# Fitting a minibinder to a SARP family activator

A protein surface rich in charged and polar groups is already comfortable in water, so a binder has to offer it something better than the solvent it displaces. That is the problem at this site on a DNA-binding transcriptional activator of the SARP family, from Coprococcus. Long, flexible side chains project from a helix, and beside them strands and loops mix polar groups with a little hydrophobic surface.

Target sequence: MYSELTEMEGKRIVIRTFGYFDIFVDGETIPFSCKKAKELLALLVDRRGGFVTTGDAISYLWEDECTEKRIKDKFRKVVKELRRTLNAHGIERVLHRVNQESRIRTEHVECDLYDYLEDEEKHKKLFKGVYMTNYSWAENTLGTLLNQKE

Starting minibinder, 74 residues: MQFLVEELAKNPQLAESFAEYLEAWKEKNGIDEKAELSDEELRKVLKEYVAEIKETTLSDEQKKIVDYVEKQLN

The two are predicted to dock like this:
């Protein structure tokens, strides 16, 4: 009872994108049993709170397999696993998923990428030339970040 | 409250969207997937759904349906 009330407010959510992608709740990393669910979260973080359509998400997560007949069912299972993981840690509010679109609610997270983009001079030590090293599709954003450093 | 679900179903994308939302809502609230919701529970989930979907990209048809549903809930 008490834990459920305290979980509605005050949990500190920290996202690391500069390096290996990970998410921390009150200082502790969140284990993901579904690797694709973690990857989906990373994609939404990469989009900085913008909406990602189901089709676009599928293209990034499955690349060559994105036209498979049952791919939408696989995606729905990934979304369900992401929700389950976030809910188990009391942070489902970071995910906005309706009308076949998904986004992260950036107002609920602290994120090195977002801090860096808001004020690059103040946060210049955060970005050391690496970004979401566990995901190949993140190289597009890495390229943009490297150009902005110039 | 069921008539509002039928109103959403006039647009296939809204029907699919609400079905997915309802499944997630039941799981979050510890409600069996097969359980029928009371009118009060259905009103609650519809209010939450409307608030969430208004933040998304809606077609003109979808906006009209969502606005109507919202008006009936208030």
């Amino acid at each position: 009872m008490y834990s459920e009330l305290t979980e509605m407010e005050g949990k500190r959510i920290v996202i690391r994108t500069f390096g290996y992608f990970d998410i921390f709740v009150d200082g502790e990393t969140i284990p993901f049993s579904c690797k694709k669910a973690k990857e989906l979260l990373a994609l939404l973080v990469d989009r900085r709170g913008g909406f990602v359509t189901t089709g676009d998400a599928i293209s990034y997560l499955w690349e060559d397999e994105c036209t498979e007949k049952r791919i939408k069912d696989k995606f729905r299972k990934v979304v369900k696993e992401l929700r389950r993981t976030l809910n188990a840690h009391g942070i489902e509010r970071v995910l906005h998923r309706v009308n076949q679109e998904s986004r992260i609610r950036t107002e609920h997270v602290e994120c090195d990428l977002y801090d860096y983009l808001e004020d690059e001079e103040k946060h210049k030590k955060l970005f050391k030339g690496v970004y979401m090293t566990n995901y190949s599709w993140a190289e597009n954003t890495l390229g943009t970040l490297l150009n902005q450093k110039e | 409250m069921q008539f509002l679900v039928e109103e959403l179903a006039k647009n296939p994308q809204l029907a699919e969207s609400f079905a997915e939302y309802l499944e997630a809502w039941k799981e979050k609230n510890g409600i069996d997937e097969k359980a029928e919701l009371s009118d009060e529970e259905l009103r609650k989930v519809l209010k939450e759904y409307v608030a969430e979907i208004k933040e998304t990209t809606l077609s003109d048809e979808q906006k009209k349906i969502v606005d109507y549903v919202e008006k009936q809930l208030n």

All structures and changes in binding here are computed, not measured. Each design makes one swap in the template, meaning the best binder so far, and is compared with it. The swapped residue is always the binder's, and the partners it touches are the target's.

1. Thr57, in a binder loop, makes a backbone hydrogen bond to the target's Asn99. Would changing threonine 57 to histidine give a stronger or weaker binder? Prediction: stronger. Histidine keeps that bond, packs against Phe51 and Glu101, and hydrogen-bonds to Glu101. Its ring probably helps by offering both a flat face and polar nitrogens to a mixed patch of surface. His57 joins the template.

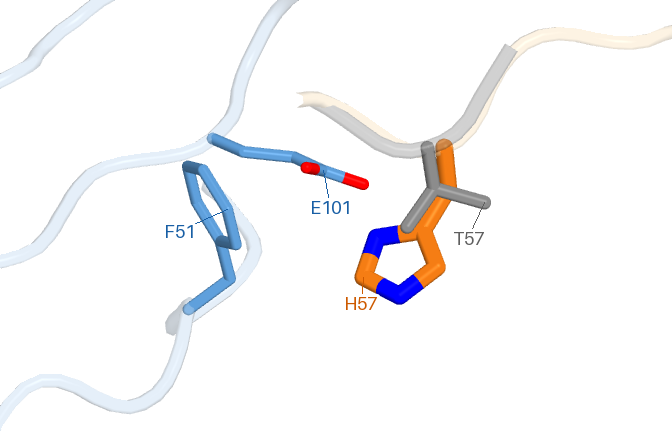
Threonine 57 to histidine beside Phe51 and Glu101, with the old side chain in gray, the new one in orange and target residues in blue. Dashes in these pictures mark polar contacts in a single prediction; only those that persist from model to model count as bonds in the text.

2. Glu52, in helix 3, hydrogen-bonds to the target's His96 and forms a salt bridge with Arg105. What's the binding verdict on glutamate 52 to serine? Prediction: unfavorable, with weaker binding. Serine keeps the hydrogen bonding but loses the bridge, suggesting that the charge matters. The binder's Lys28 also loses its bridge to the target's Glu92, and His57 stops packing on Phe51 and Glu101. Glu52 stays.

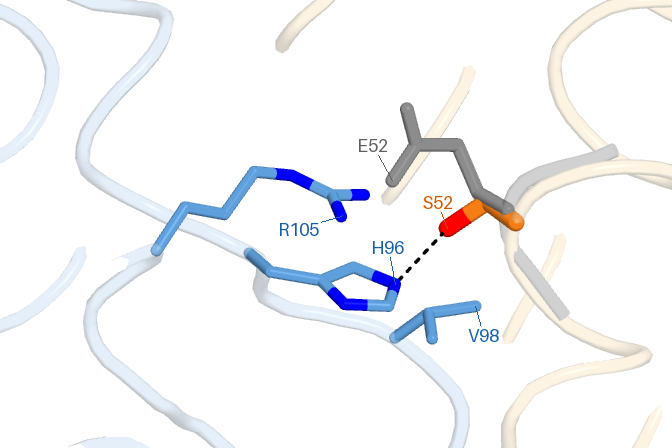
Glutamate 52 to serine, with the target's His96, Val98 and Arg105.

3. Ile53, in helix 3, rests against the target's Val98 and Asn99. Does isoleucine 53 to leucine raise, lower or preserve binding? Prediction: it raises it. Leucine touches the same residues, while the binder's Gln62 gains a hydrogen bond to Asn99. Moving the side chain's branch point outward may let this region settle more comfortably. Leu53 is carried forward.

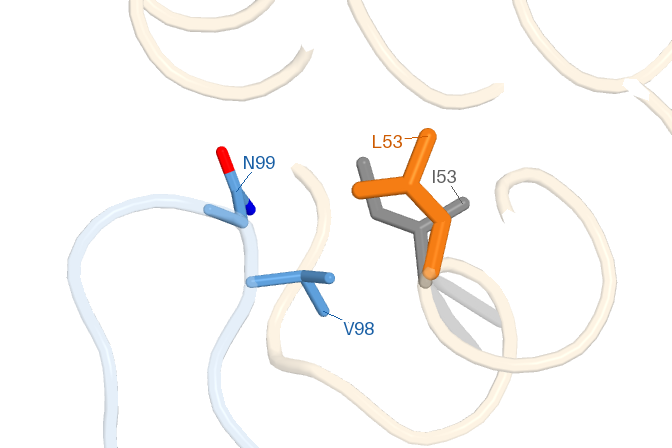
Isoleucine 53 to leucine, with the target's Val98 and Asn99.

4. Glu20, in helix 2, forms salt bridges with the target's Arg83 and Arg97. Does glutamate 20 to aspartate give better affinity than the template has? Prediction: no, far poorer affinity. Aspartate loses those bridges and only grazes Arg76. It carries the same charge on a side chain one carbon shorter, so reach appears to be critical here. The template keeps Glu20.

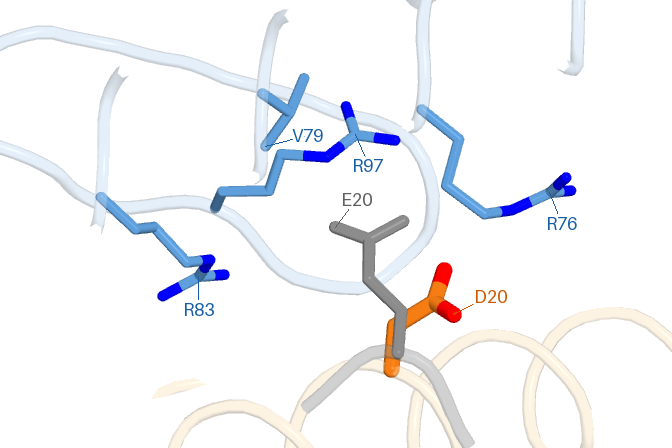
Glutamate 20 to aspartate, with the target's Arg76, Val79, Arg83 and Arg97.

5. Ala24, in helix 2, sits against the target's Arg83. With alanine 24 changed to tyrosine, would the binder lose grip? Prediction: no, its grip would tighten. Tyrosine packs on the same arginine. An aromatic ring offers much more surface than a methyl group and can lie favorably against arginine's flat, charged end, which may explain the gain. Tyr24 enters the template.

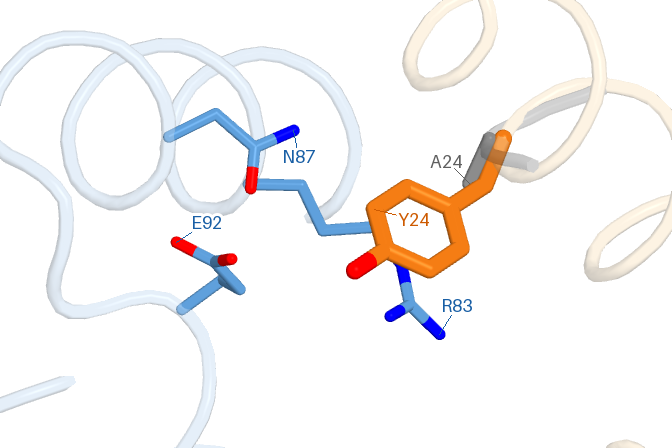
Alanine 24 to tyrosine, with the target's Arg83, Asn87 and Glu92.

6. Gln62, in helix 4, hydrogen-bonds to the target's Asn99. Would glutamine 62 to glutamate make a stronger or weaker binder? Prediction: weaker. Glutamate hardly meets Asn99. The binder's Thr56 also loses its hold on that residue, and Glu52 stops packing on His96. Glutamine's amide can donate a hydrogen bond where a carboxylate cannot, a plausible reason for the difference. Gln62 remains.

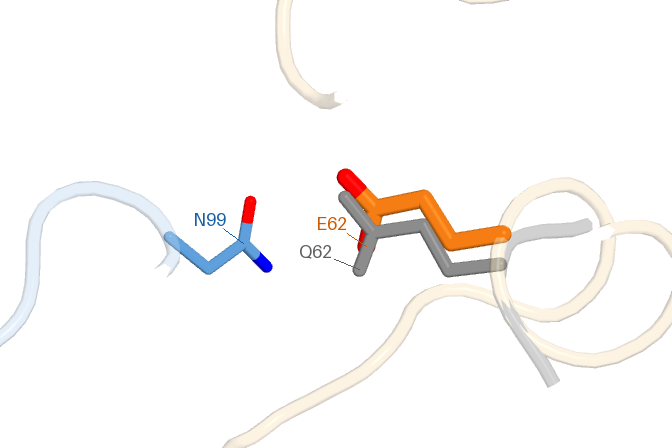
Glutamine 62 to glutamate, with the target's Asn99.

7. Glu23, in helix 2, makes a salt bridge with the target's Lys80. What's the verdict on glutamate 23 to leucine? Prediction: unfavorable, with weaker binding. Leucine finds no lasting contact with the target. The likely cost is the lost charge pairing, with no hydrophobic packing to make up for it. The template is unchanged.

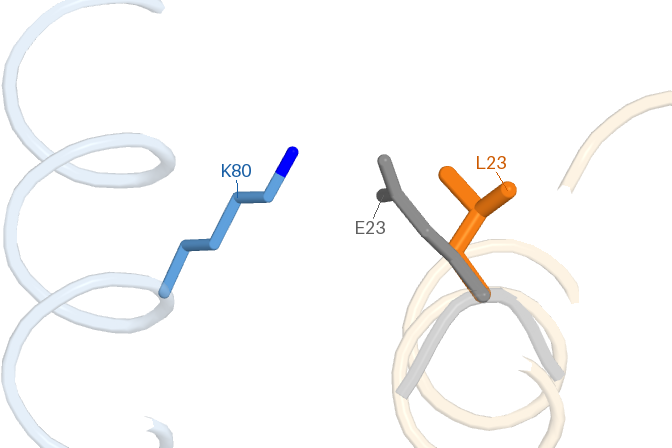
Glutamate 23 to leucine, with the target's Lys80.

8. In the current template, Glu52 bridges to the target's Arg105, packs on His96 and Val98, and makes a backbone hydrogen bond to His96. Does glutamate 52 to arginine raise, lower or preserve binding? Prediction: it lowers it. Arginine retains only the packing. Other binder contacts go too: Tyr21 with Val98, Glu55 with Arg103, and Thr56's hydrogen bond to Asn99. As with serine, the missing negative charge near Arg105 seems responsible. Glu52 stays.

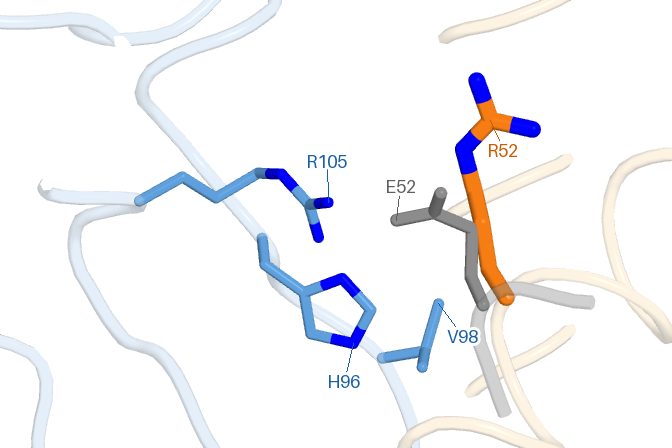
Glutamate 52 to arginine, with the target's His96, Val98 and Arg105.

9. Leu14, in helix 2, only brushes the target's Asn99. Does leucine 14 to lysine improve on the template's affinity? Prediction: no, affinity is poorer. Lysine is just as marginal a contact. The binder's Glu16 gains packing on Gln100, but Gln13 loses its hydrogen bond to Asn99, Glu20 its bridge to Arg83, and Tyr21 its packing on Val98. The effect looks indirect, perhaps a shift in how helix 2 sits. Leu14 is retained.

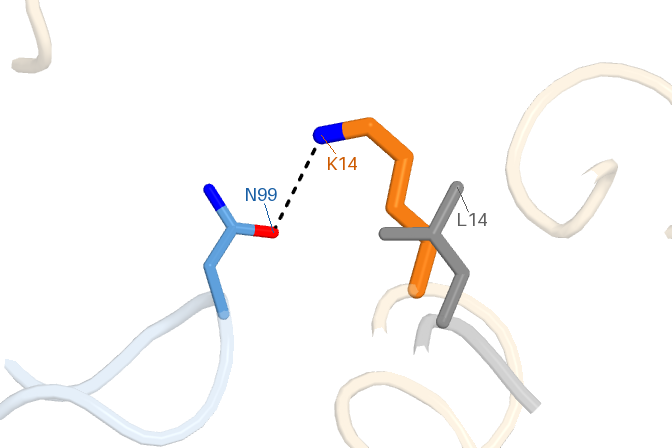
Leucine 14 to lysine, with the target's Asn99.

10. Glu23 still pairs with the target's Lys80. With glutamate 23 changed to aspartate, would the binder lose grip? Prediction: no, its grip stays about the same. Aspartate preserves the salt bridge, perhaps because the flexible lysine can meet a shorter partner. Unlike position 20, this one seems to need the charge without demanding a particular length. The template keeps Glu23.

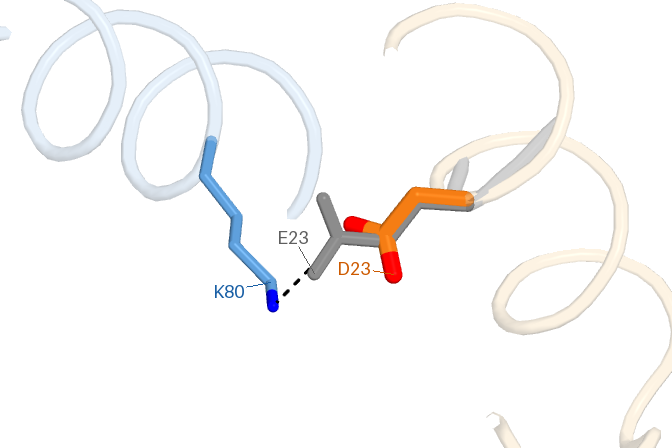
Glutamate 23 to aspartate, with the target's Lys80.

11. Tyr24 lies against the target's Arg83. Would tyrosine 24 to glutamate give a stronger or weaker binder? Prediction: much weaker. Glutamate still packs on Arg83 and even adds a salt bridge to it. However, the binder's Gln13 loses its hydrogen bond to Asn99 and its packing on Gln100, and Tyr21 leaves Val98. Another acid among the binder's Glu20, Glu23 and Glu27 may crowd too much negative charge together, besides sacrificing the ring. Tyr24 stays.

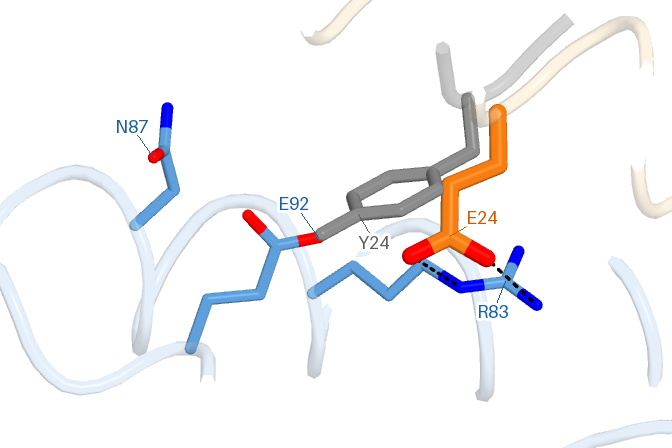
Tyrosine 24 to glutamate, with the target's Arg83, Asn87 and Glu92.

12. Glu55, in helix 3, packs on the target's His96 and bridges to Arg103 and Arg105. What's the binding verdict on glutamate 55 to histidine? Prediction: unfavorable, with weaker binding. Histidine makes only glancing contact with Phe51 and His96. A largely neutral ring is probably a poor substitute for a carboxylate beside these arginines. Glu55 remains.

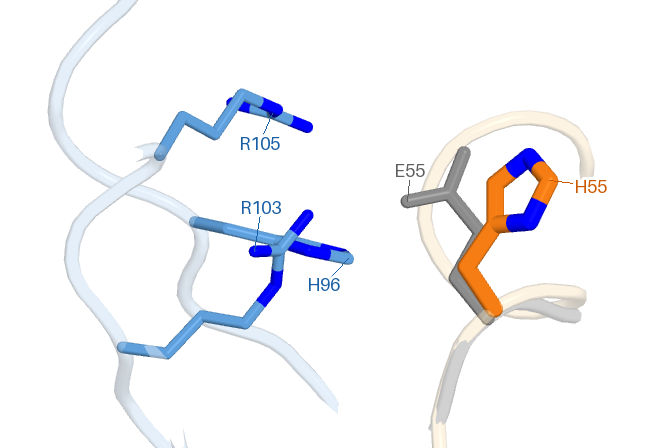
Glutamate 55 to histidine, with the target's His96, Arg103 and Arg105.

13. Leu58, in the binder's loop, just skims the target's Asn99. Does leucine 58 to threonine raise, lower or preserve binding? Prediction: it roughly preserves it. Threonine is equally peripheral. The binder's Glu23 gains a bridge to Arg76, while Glu52's packing on His96, Glu55's bridge to Arg103 and Thr56's hydrogen bond to Asn99 disappear. These shifts may offset one another, or simply matter little. The template keeps Leu58.

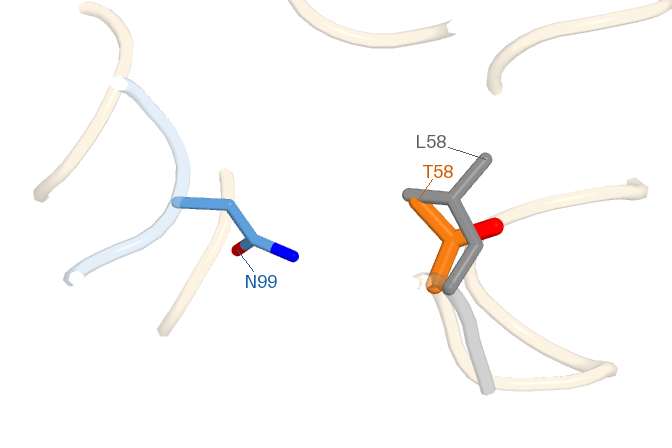
Leucine 58 to threonine, with the target's Asn99.

14. Thr56, in the same loop, packs on the target's Phe51, Val98 and Asn99 and hydrogen-bonds to Asn99. Does threonine 56 to glycine give better affinity than the template has? Prediction: yes, better affinity. Glycine only lightly touches Phe51, His96 and Glu101, and the binder's Gln13 loses a hydrogen bond to Asn99, so the contacts do not explain the gain. Possibly glycine allows a backbone shape that threonine strains to adopt. Gly56 is carried forward.

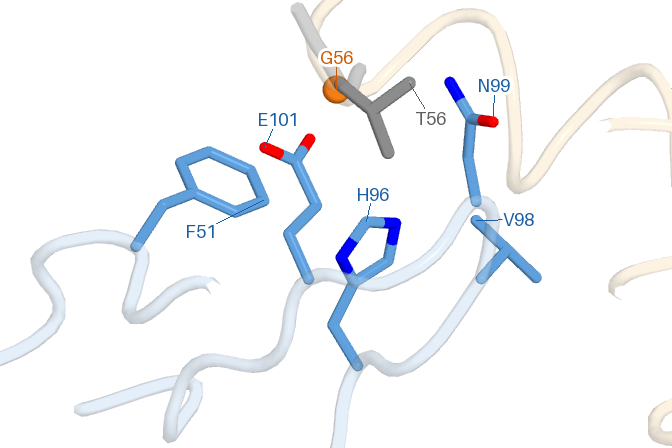
Threonine 56 to glycine, with the target's Phe51, His96, Val98, Asn99 and Glu101.

15. Glu23 keeps its bridge to the target's Lys80 in this template. With glutamate 23 changed to lysine, would the binder lose grip? Prediction: yes, its grip would loosen sharply. The model cannot place this variant on the target with confidence, so its contacts are unknown. Repulsion from Lys80 would fit the series, in which aspartate is tolerated and neutral leucine carries a cost. Glu23 stays.

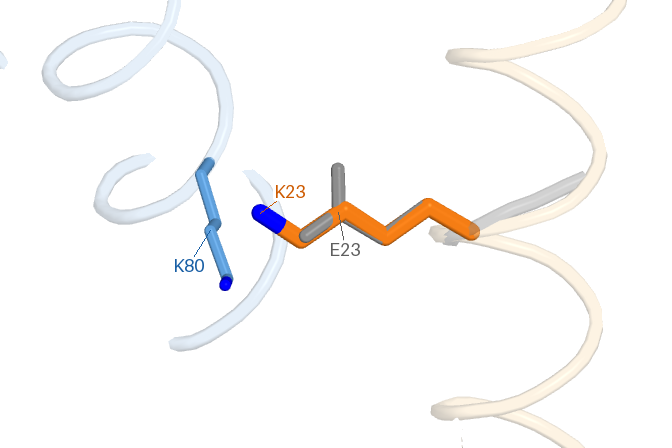
Glutamate 23 to lysine, laid onto the template's pose, with the target's Lys80.

16. Glu27, in helix 2, both packs against the target's Arg84 and forms a salt bridge with it. Would glutamate 27 to lysine make a stronger or weaker binder? Prediction: much weaker. Lysine holds no stable contact. The binder also loses Glu20's bridge to Arg83, Glu55's packing on His96 and His57's backbone bond to Glu101. A positive charge facing this basic helix probably unsettles the wider interface. Glu27 is retained.

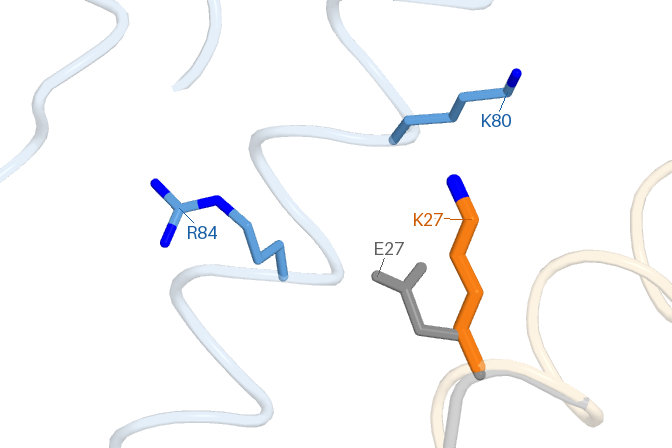
Glutamate 27 to lysine, with the target's Lys80 and Arg84.

17. Gln13, in helix 2, packs on the target's Gln100 and hydrogen-bonds to it through both backbone and side chain. What's the verdict on glutamine 13 to phenylalanine? Prediction: indifferent, with no real change in binding. Phenylalanine keeps the backbone bond and the packing. The side-chain hydrogen bond appears dispensable, or else the ring compensates for it. The template keeps Gln13.

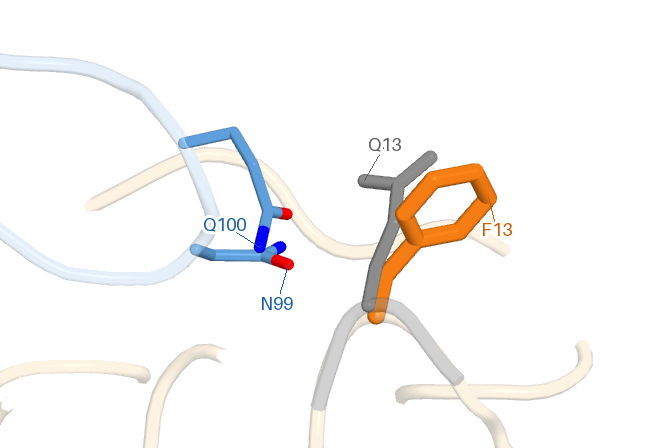
Glutamine 13 to phenylalanine, with the target's Asn99 and Gln100.

18. Gln62 still hydrogen-bonds to the target's Asn99. Does glutamine 62 to threonine raise, lower or preserve binding? Prediction: it lowers it. Threonine has no persistent target contact, and the binder's His57 loses its backbone bonds to Asn99 and Glu101 along with its packing on Glu101. Threonine is probably too short. Taken with the glutamate result, this suggests that both glutamine's reach and its amide matter. Gln62 stays.

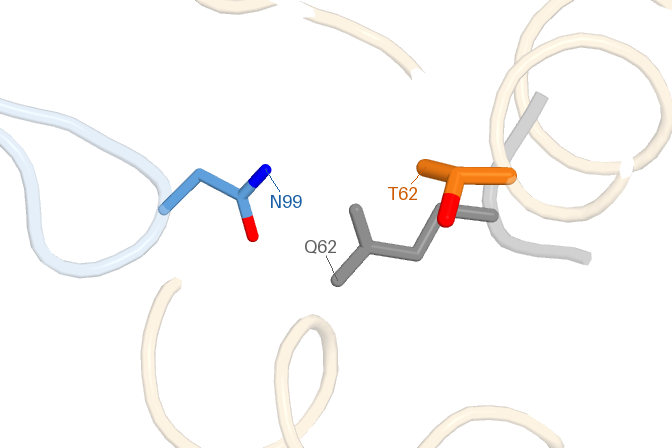
Glutamine 62 to threonine, with the target's Asn99.

The best design overall combines alanine 24 to tyrosine, isoleucine 53 to leucine, threonine 56 to glycine and threonine 57 to histidine. It is predicted to bind far better than the starting design, and its interface is modelled with confidence.

Final sequence: MQFLVEELAKNPQLAESFAEYLEYWKEKNGIDEKAELSDEELRKVLKEYVAELKEGHLSDEQKKIVDYVEKQLN

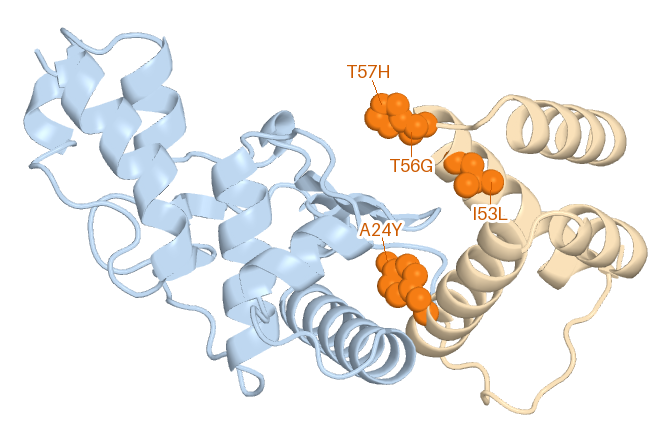
The whole final complex, with the target in pale blue, the binder in pale orange and side chains that differ from the start as orange spheres.

So what does this target want? Along binder helix 2, the predictions favor acids matched to individual basic partners: a full-length glutamate at 20 for the target's Arg83 and Arg97, glutamate or aspartate at 23 for Lys80, and glutamate at 27 for Arg84. Among them, position 24 does best with a tyrosine against Arg83. On helix 3, glutamates at 52 and 55 are favored near the target's His96 and Arg105.

Around the target's Val98 and Asn99, the predictions favor shape and hydrogen bonding: leucine at 53, glycine at 56, histidine at 57 reaching Phe51 and Glu101, and glutamine at 62. The binder's Tyr21 and Tyr49 also pack on Val98, and Ser17 bonds to the backbone of Asn99, though no swap tests them. Position 13 tolerates phenylalanine, and 58 tolerates threonine.

The swaps predicted to cost most are a shorter acid at 20, an added acid at 24, and lysine at 23 or 27. The predictions also discourage giving up the acid at 23, 52 or 55, the amide at 62, or the leucine at 14 for lysine. Negative charge is favored on this basic surface, but only where its position and reach suit the partner.